# Reshaping a minibinder against ketosteroid isomerase

The starting design is a 75-residue minibinder that rests against a ketosteroid isomerase from Chitinophagaceae, mainly through its first helix.

Target sequence: MENATKKTVESFLNALLNGDMETVAGLIHPDVKWTQPGNNRFSGIRNSAAEVFEMSAGWQAVSEGTFRLTGFSPIGVNGDEVACILHFKATSPGDGLDIDNIDVYSVRDNKIASAKIFSLDQQAEDSFWGN

Starting binder: MSERERKRRERAERLIKIIGSVLKYLKLYVIAKLKEVPSSDGGNDDDIEEAVEKIIKVVIRALRELIEVFEEKEE

Backbone model:
């Protein structure tokens, strides 16, 4: 029961896992709605691919270049949405970050149209990212 | 080379690495912003200028963070 929606999300996450940022950029809808959870400097809604890339530059600045996706697994598909568990790691600053998120992505025009992010350890994320 | 010089050099090398990581995503940001500019009649100068101004602001913020980290050692 695999469909084009799941394949788009897997291509996006595989590209991100492998650092293939040209492929990542091509799989994000220019009008993407990207929602970060919690109460930290990156929390909130972003409404364009440009804003997502600006946020991603911020992740590298705060994490001193060490923040990475280290793994993912799709959990389920419902229509144009895919839920995934994602594993993230940063080794700096301080003790770093080693957490999992659940991300729900939607797909439109074979691109990521929205992302809603759920942290499995919001307190650790809020503390690491700061304000 | 003195120990103080070595520590300063190591910090500078780390800051350069951080900037390299940041610049990868700033490149994607620039491309995305330029794609937002209408081009049907040879470009809208105001839209292009706005995109360039935003790019410059983001780059300046990244450089300010680098300078602050480099100087923070003396506190």
């Amino acid at each position: 029961m695999e469909n084009a929606t799941k394949k788009t999300v897997e291509s996006f996450l595989n590209a991100l896992l492998n650092g293939d940022m040209e492929t990542v950029a091509g799989l994000i809808h220019p009008d993407v709605k990207w929602t970060q959870p919690g109460n930290n400097r990156f929390s909130g809604i972003r409404n364009s691919a440009a804003e997502v890339f600006e946020m991603s530059a911020g992740w590298q600045a705060v994490s001193e270049g060490t923040f990475r996706l280290t793994g993912f697994s799709p959990i389920g598909v419902n229509g144009d949405e895919v839920a995934c568990i994602l594993h993230f790691k940063a080794t700096s600053p301080g003790d770093g970050l080693d957490i999992d998120n659940i991300d729900v992505y939607s797909v439109r025009d074979n691109k990521i149209a929205s992302a809603k992010i759920f942290s499995l350890d919001q307190q650790a994320e809020d503390s690491f990212w700061g304000n | 080379m003195s120990e103080r010089e070595r520590k300063r050099r190591e910090r500078a090398e780390r800051l350069i690495k951080i900037i390299g990581s940041v610049l990868k995503y700033l490149k994607l940001y620039v491309i995305a912003k330029l794609k937002e500019v209408p081009s049907s009649d040879g470009g809208n100068d105001d839209d292009i200028e706005e995109a360039v101004e935003k790019i410059i602001k983001v780059v300046i913020r990244a450089l300010r963070e680098l300078i602050e980290v480099f100087e923070e050692k003396e506190e």

Along helix 1, binder Tyr25, Leu28 and Ala32 cover a largely nonpolar patch that includes target Met21, Ala50, Phe53 and Ala57. Two salt bridges add to this: binder Arg14 pairs with target Glu64, and binder Arg61, on helix 2, with target Glu54.

All structures and binding effects here are computed, and none has been tested experimentally. Each variant is built from and compared with the reference, the best design so far.

## 1. Y25L/E65L

In the Y25L/E65L variant, predicted recognition of the target is far poorer than in the reference. Binder Tyr25 spans target Met21, Ser56, Ala57 and Gln60, while binder Glu65 only grazes target Ala61. Leucine may be too small to replace the ring, but the variant has no reliable placement to confirm this.

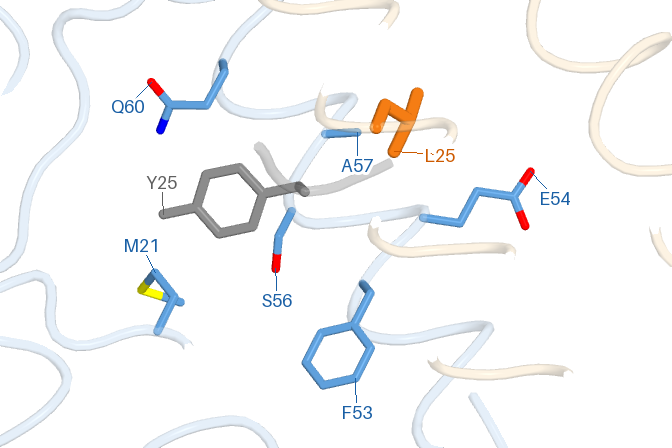
Y25L overlaid on the reference pose, with the old side chain gray, the new one orange, and target residues including Met21, Ala57 and Gln60 blue. Throughout, dashed lines are the polar contacts of just the one model drawn; the text follows the consensus of the predictions, so the two can differ.

## 2. S21Q/Y29W

Once S21Q/Y29W is in the sequence, affinity is expected to be lower. Binder Gln21 keeps serine's contact with target Gln60 and adds Gly65, while binder Trp29 meets target Ala50 and Glu54 as tyrosine did. These contacts do not explain the decline.

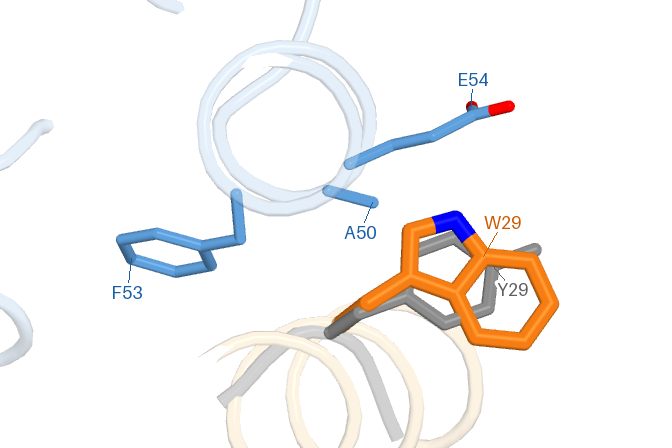
Y29W beside target Ala50, Phe53 and Glu54.

## 3. I18Y/L28W

The I18Y/L28W variant is predicted to bind far less tightly than the reference. Binder Ile18 originally lies against target Glu64, and binder Leu28 against target Met21 and Phe53. No dependable complex emerges with the two large rings, perhaps because one or both crowd helix 1 off the surface.

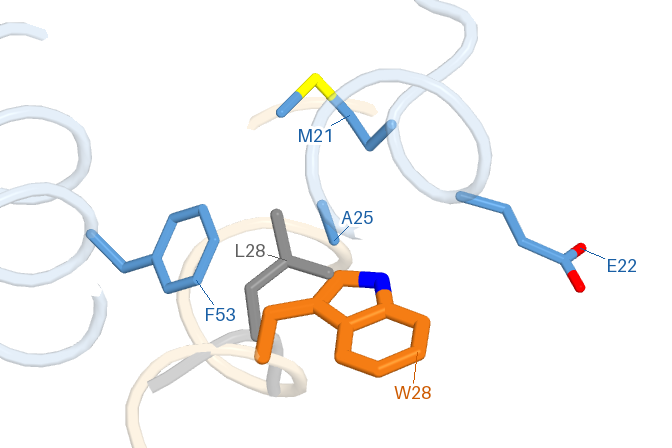
L28W near target Met21, Ala25 and Phe53.

## 4. L28Q/K33R

Set against the reference, L28Q/K33R has much worse computed binding. Glutamine puts a polar amide where leucine covered target Met21 and Phe53, a plausible cost. Arginine preserves the charge of binder Lys33, which touched target Ala50, but neither new side chain can be located with confidence.

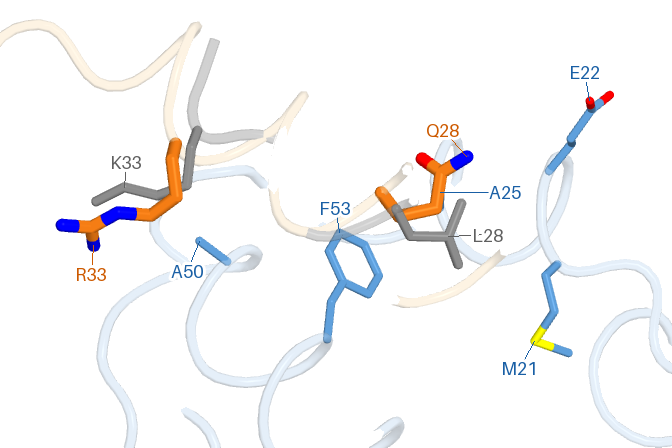
L28Q/K33R with target Met21, Ala50 and Phe53.

## 5. S21R/Y25F

Relative to the reference, S21R/Y25F makes the modeled interaction weaker. Binder Arg21 keeps the contact with target Gln60 and adds a hydrogen bond to the backbone of target Gly65. Binder Phe25 retains all of tyrosine's partners. The missing hydroxyl might matter, although the contacts reveal no loss.

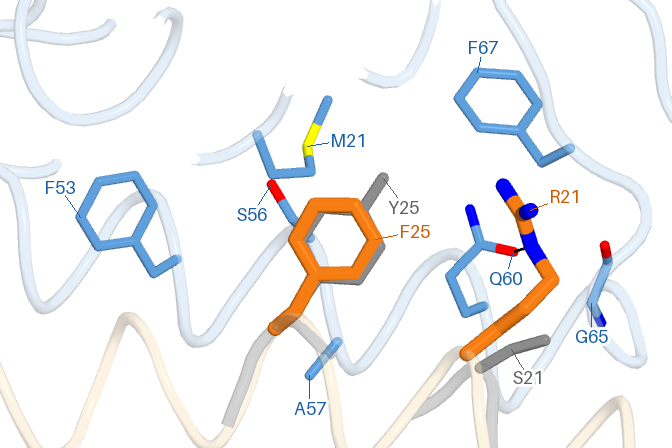
S21R/Y25F among target Met21, Ala57, Gln60 and Gly65.

## 6. V22L/L28V

With V22L/L28V, predicted recognition is much poorer, and the binder's position becomes uncertain. Binder Val22 sits on target Gln60 and Ala61, where leucine may be too bulky. Shortening binder Leu28 could also uncover target Met21 and Phe53.

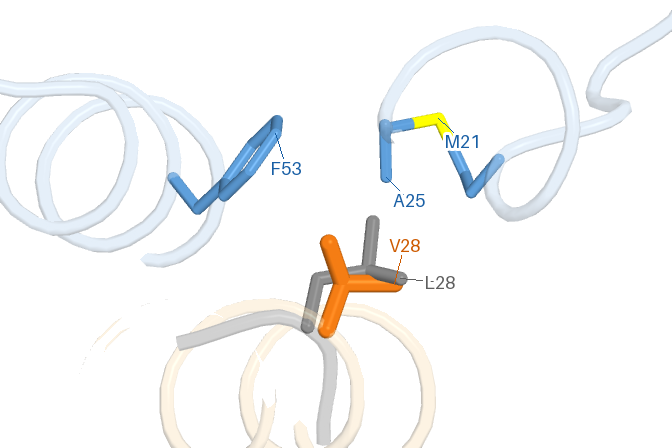
L28V beside target Met21, Ala25 and Phe53.

## 7. L26I/Y29K

Once L26I/Y29K is introduced, expected affinity falls sharply. Binder Leu26 rests on target Ala57, and binder Tyr29 on target Ala50 and Glu54. Lysine could in principle pair with that glutamate, but no convincing arrangement appears. Losing the ring, or branching closer to the backbone at position 26, may spoil the fit.

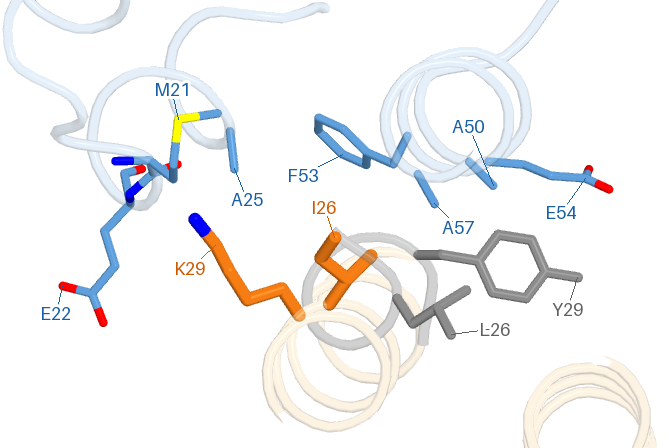
L26I/Y29K overlaid on the reference pose, with target Ala50, Glu54 and Ala57.

## 8. I18V/S21G

The I18V/S21G variant is predicted to bind less tightly than the reference. The smaller binder Val18 still reaches target Glu64, but binder Gly21 gives up serine's contact with target Gln60. Glycine's flexibility may also loosen helix 1.

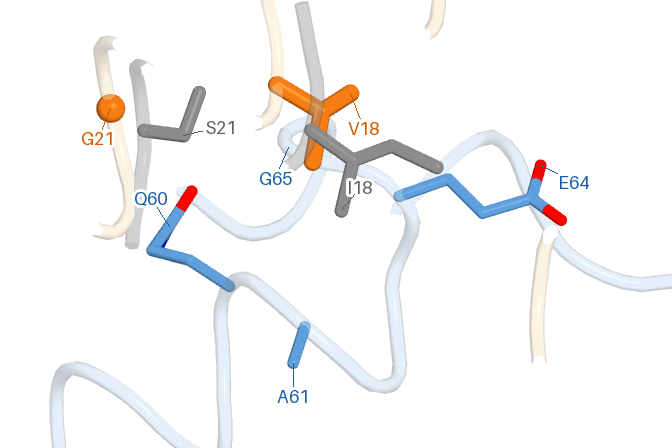
I18V/S21G near target Gln60, Glu64 and Gly65.

## 9. Y29Q/A32P

Compared with the reference, Y29Q/A32P has far worse computed binding. Glutamine removes the ring over target Ala50 and Glu54, and proline replaces the alanine facing target Ala50 and Phe53. Proline interrupts helical hydrogen bonding, which may be why the binder finds no clear seat.

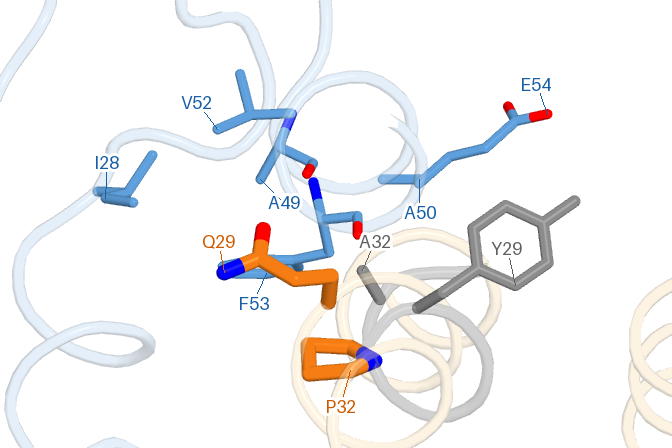
Y29Q/A32P overlaid on the reference pose, with target Ala50, Phe53 and Glu54.

## 10. I18A/K73R

Relative to the reference, I18A/K73R makes the predicted interaction stronger. Binder Lys73, on helix 2, had no lasting partner, whereas Arg73 forms a salt bridge with target Glu64 and a hydrogen bond to target Ser92. Binder Ala18 still touches that glutamate, and its smaller size may leave room for the arginine.

Elsewhere, binder Glu65 now pairs with target Arg41, and binder Tyr29 and Val69 reach target Phe53 and Val62, respectively. Both changes carry forward into the new reference.

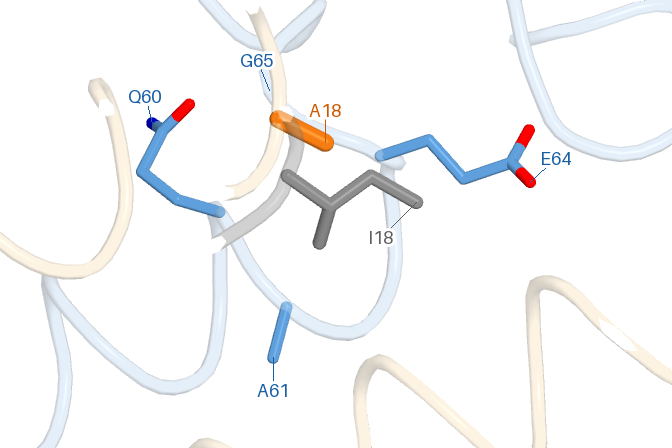
I18A beside target Gln60, Ala61, Glu64 and Gly65.

## 11. K33M/F70R

In the K33M/F70R variant, predicted recognition is poorer than in the new reference. Binder Met33 touches target Ala50 as lysine did, and binder Arg70, like phenylalanine before it, only brushes target Glu64, forming no salt bridge. The contacts leave the drop unexplained.

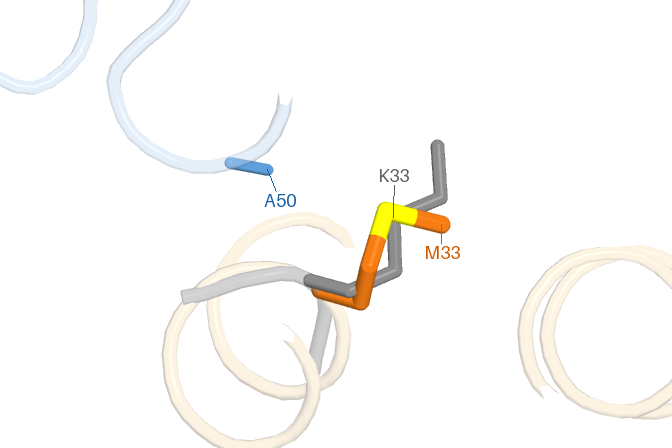
K33M next to target Ala50.

## 12. Y25E/V69R

With Y25E/V69R in the sequence, affinity is expected to be far lower. Glutamate replaces the binder's broad ring with a charge beside target Met21 and Ala57, where burial is probably costly. Arginine replaces a valine lying on target Val62 and Glu64. Without a trustworthy complex, the new contacts are unknown.

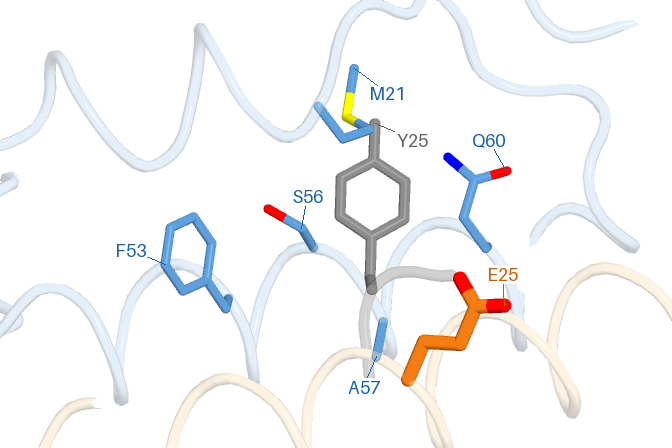
Y25E overlaid on the reference pose, with target Met21, Ser56, Ala57 and Gln60.

## 13. Y29M/R73A

The Y29M/R73A variant is predicted to hold the target less tightly. Binder Met29 keeps tyrosine's partners, but binder Ala73 loses the links to target Glu64 and Ser92. Binder Val58, Glu65 and Leu66 also lose contacts, suggesting that Arg73 helps seat helix 2.

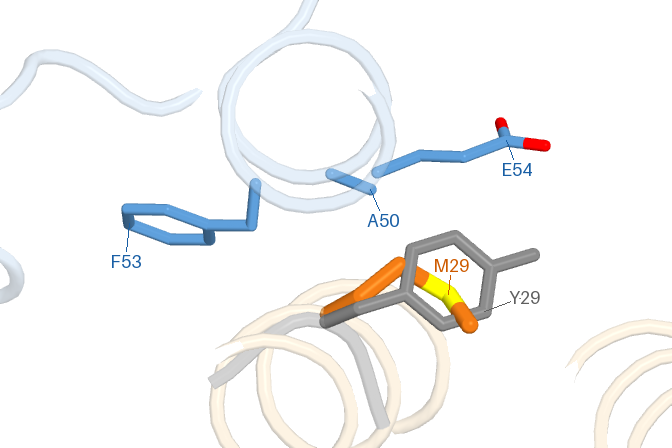
Y29M with target Ala50, Phe53 and Glu54.

## 14. L26H/E65R

Judged against the reference, L26H/E65R has much worse computed binding. Binder Glu65 pairs with target Arg41, so reversing its charge could turn attraction into repulsion. Histidine also brings a polar ring to leucine's place on target Ala57. Either could explain why the binder cannot be reliably positioned.

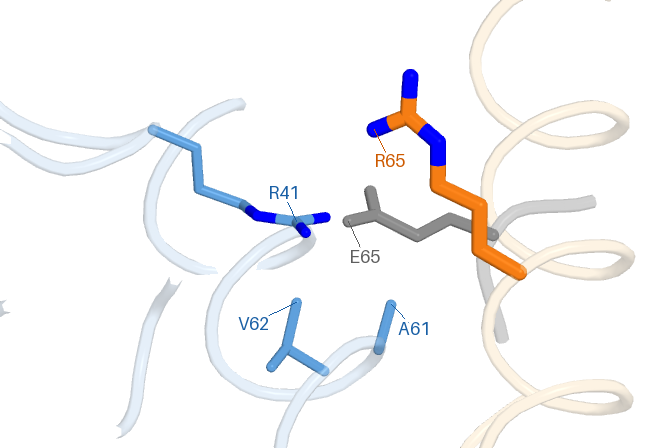
E65R overlaid on the reference pose, with target Arg41, Ala61 and Val62.

## 15. S21R/V69R

Relative to the reference, S21R/V69R strengthens the modeled interaction. Where serine simply touched target Gln60 and Gly65, binder Arg21 hydrogen bonds to target Gln60 and the backbone of loop residues Gly65 and Phe67. Binder Arg69 keeps valine's contacts with target Val62 and Glu64. The new bonds may outweigh any repulsion from nearby target Arg68 and Arg41.

Both changes join the reference. Each appeared earlier alongside a replacement of binder Tyr25, which casts suspicion on those replacements, although variant 5 also lacked I18A/K73R.

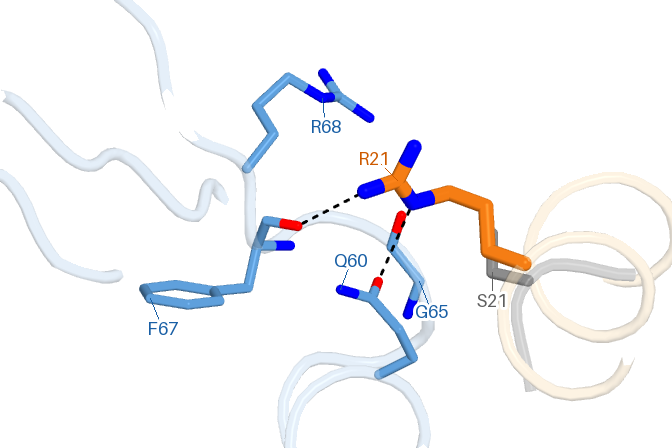
S21R among target Gln60, Gly65, Phe67 and Arg68.

## 16. A32F/E53D

In the A32F/E53D variant, predicted recognition is about equal to that of the reference. Binder Phe32 keeps alanine's contacts with target Ala50 and Phe53 and extends to Ala25, Ile28, Pro30 and Ala49. Binder position 53 has no consistent target partner before or after. The contacts do not show why the wider coverage brings no gain, and the reference stays.

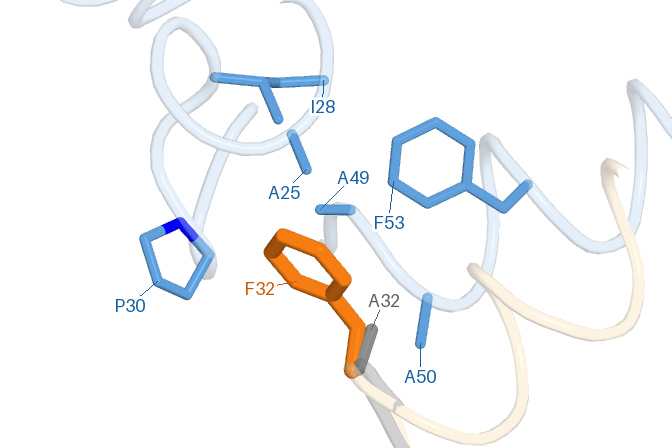
A32F with target Ala25, Ile28, Pro30, Ala49, Ala50 and Phe53.

## 17. Y25E/L28F

Once Y25E/L28F is in place, expected affinity is far lower. Both original binder residues touch target Met21, so this nonpolar spot is offered a charge and a bulkier side chain together. Either may disrupt the packing, and no credible bound structure results.

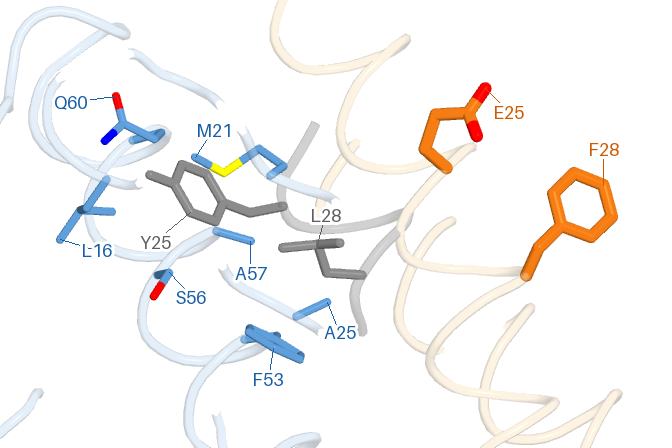
Y25E/L28F overlaid on the reference pose, with target Met21, Phe53, Ala57 and Gln60.

## 18. A32F/A62T

The A32F/A62T variant is predicted to bind more tightly than the reference. Binder Phe32 again reaches beyond alanine's footprint to target Ala25, Ile28 and Ala49. On helix 2, binder Ala62 hardly reached target Ala61, whereas Thr62 settles against target Ala57. The contrast with variant 16 suggests that threonine helps, or that E53D offset a benefit from the ring. Both changes are kept.

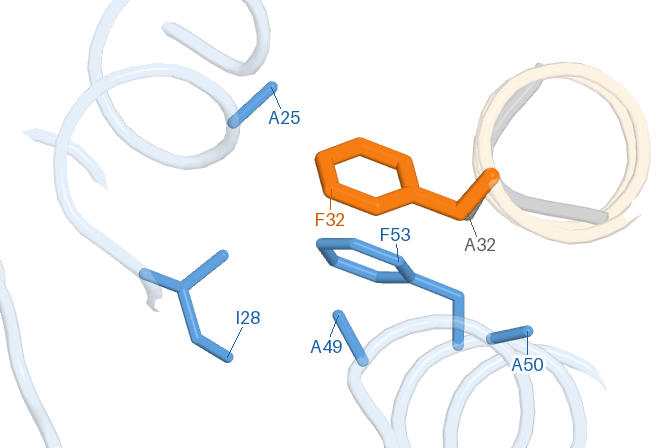
A32F with target Ala25, Ile28, Ala49, Ala50 and Phe53.

## What this target wants

The best design is variant 18, which carries I18A/S21R/A32F/A62T/V69R/K73R. Its interface is confidently modeled, and its predicted binding is far better than that of the start.

Final binder: MSERERKRRERAERLIKAIGRVLKYLKLYVIFKLKEVPSSDGGNDDDIEEAVEKIIKVVIRTLRELIERFEEREE

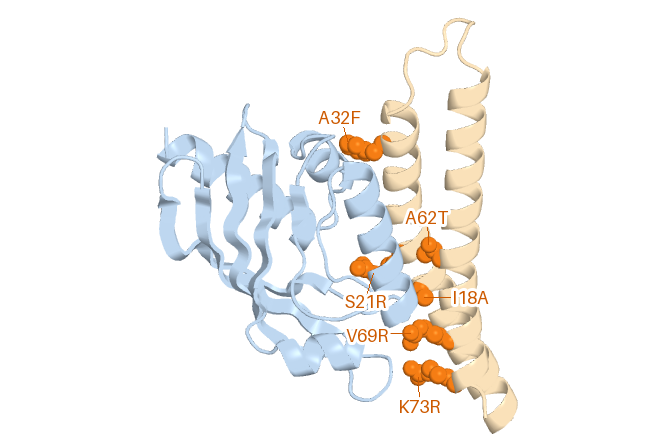
The final complex, with the target pale blue, the binder pale orange, and side chains that differ from the start as orange spheres.

Because the changes came in pairs, preferences at single positions are inferences. On binder helix 1, the predictions favor keeping Val22, Tyr25, Leu26, Leu28 and Tyr29 over the target's helical surface, particularly Met21, Phe53 and Ala57. Binder position 32 has room for an aromatic ring, and alanine is enough at 18.

Around that core, they favor long polar side chains: binder Arg21 for the target's loop backbone, and binder Arg61, Glu65 and Arg73 for target Glu54, Arg41 and Glu64, respectively. Helix 2 also accommodates threonine at 62 and arginine at 69.

The predictions argue against replacing binder Tyr25 or Leu28, adding charge to the core, putting glycine or proline in helix 1, or removing the salt bridges of helix 2.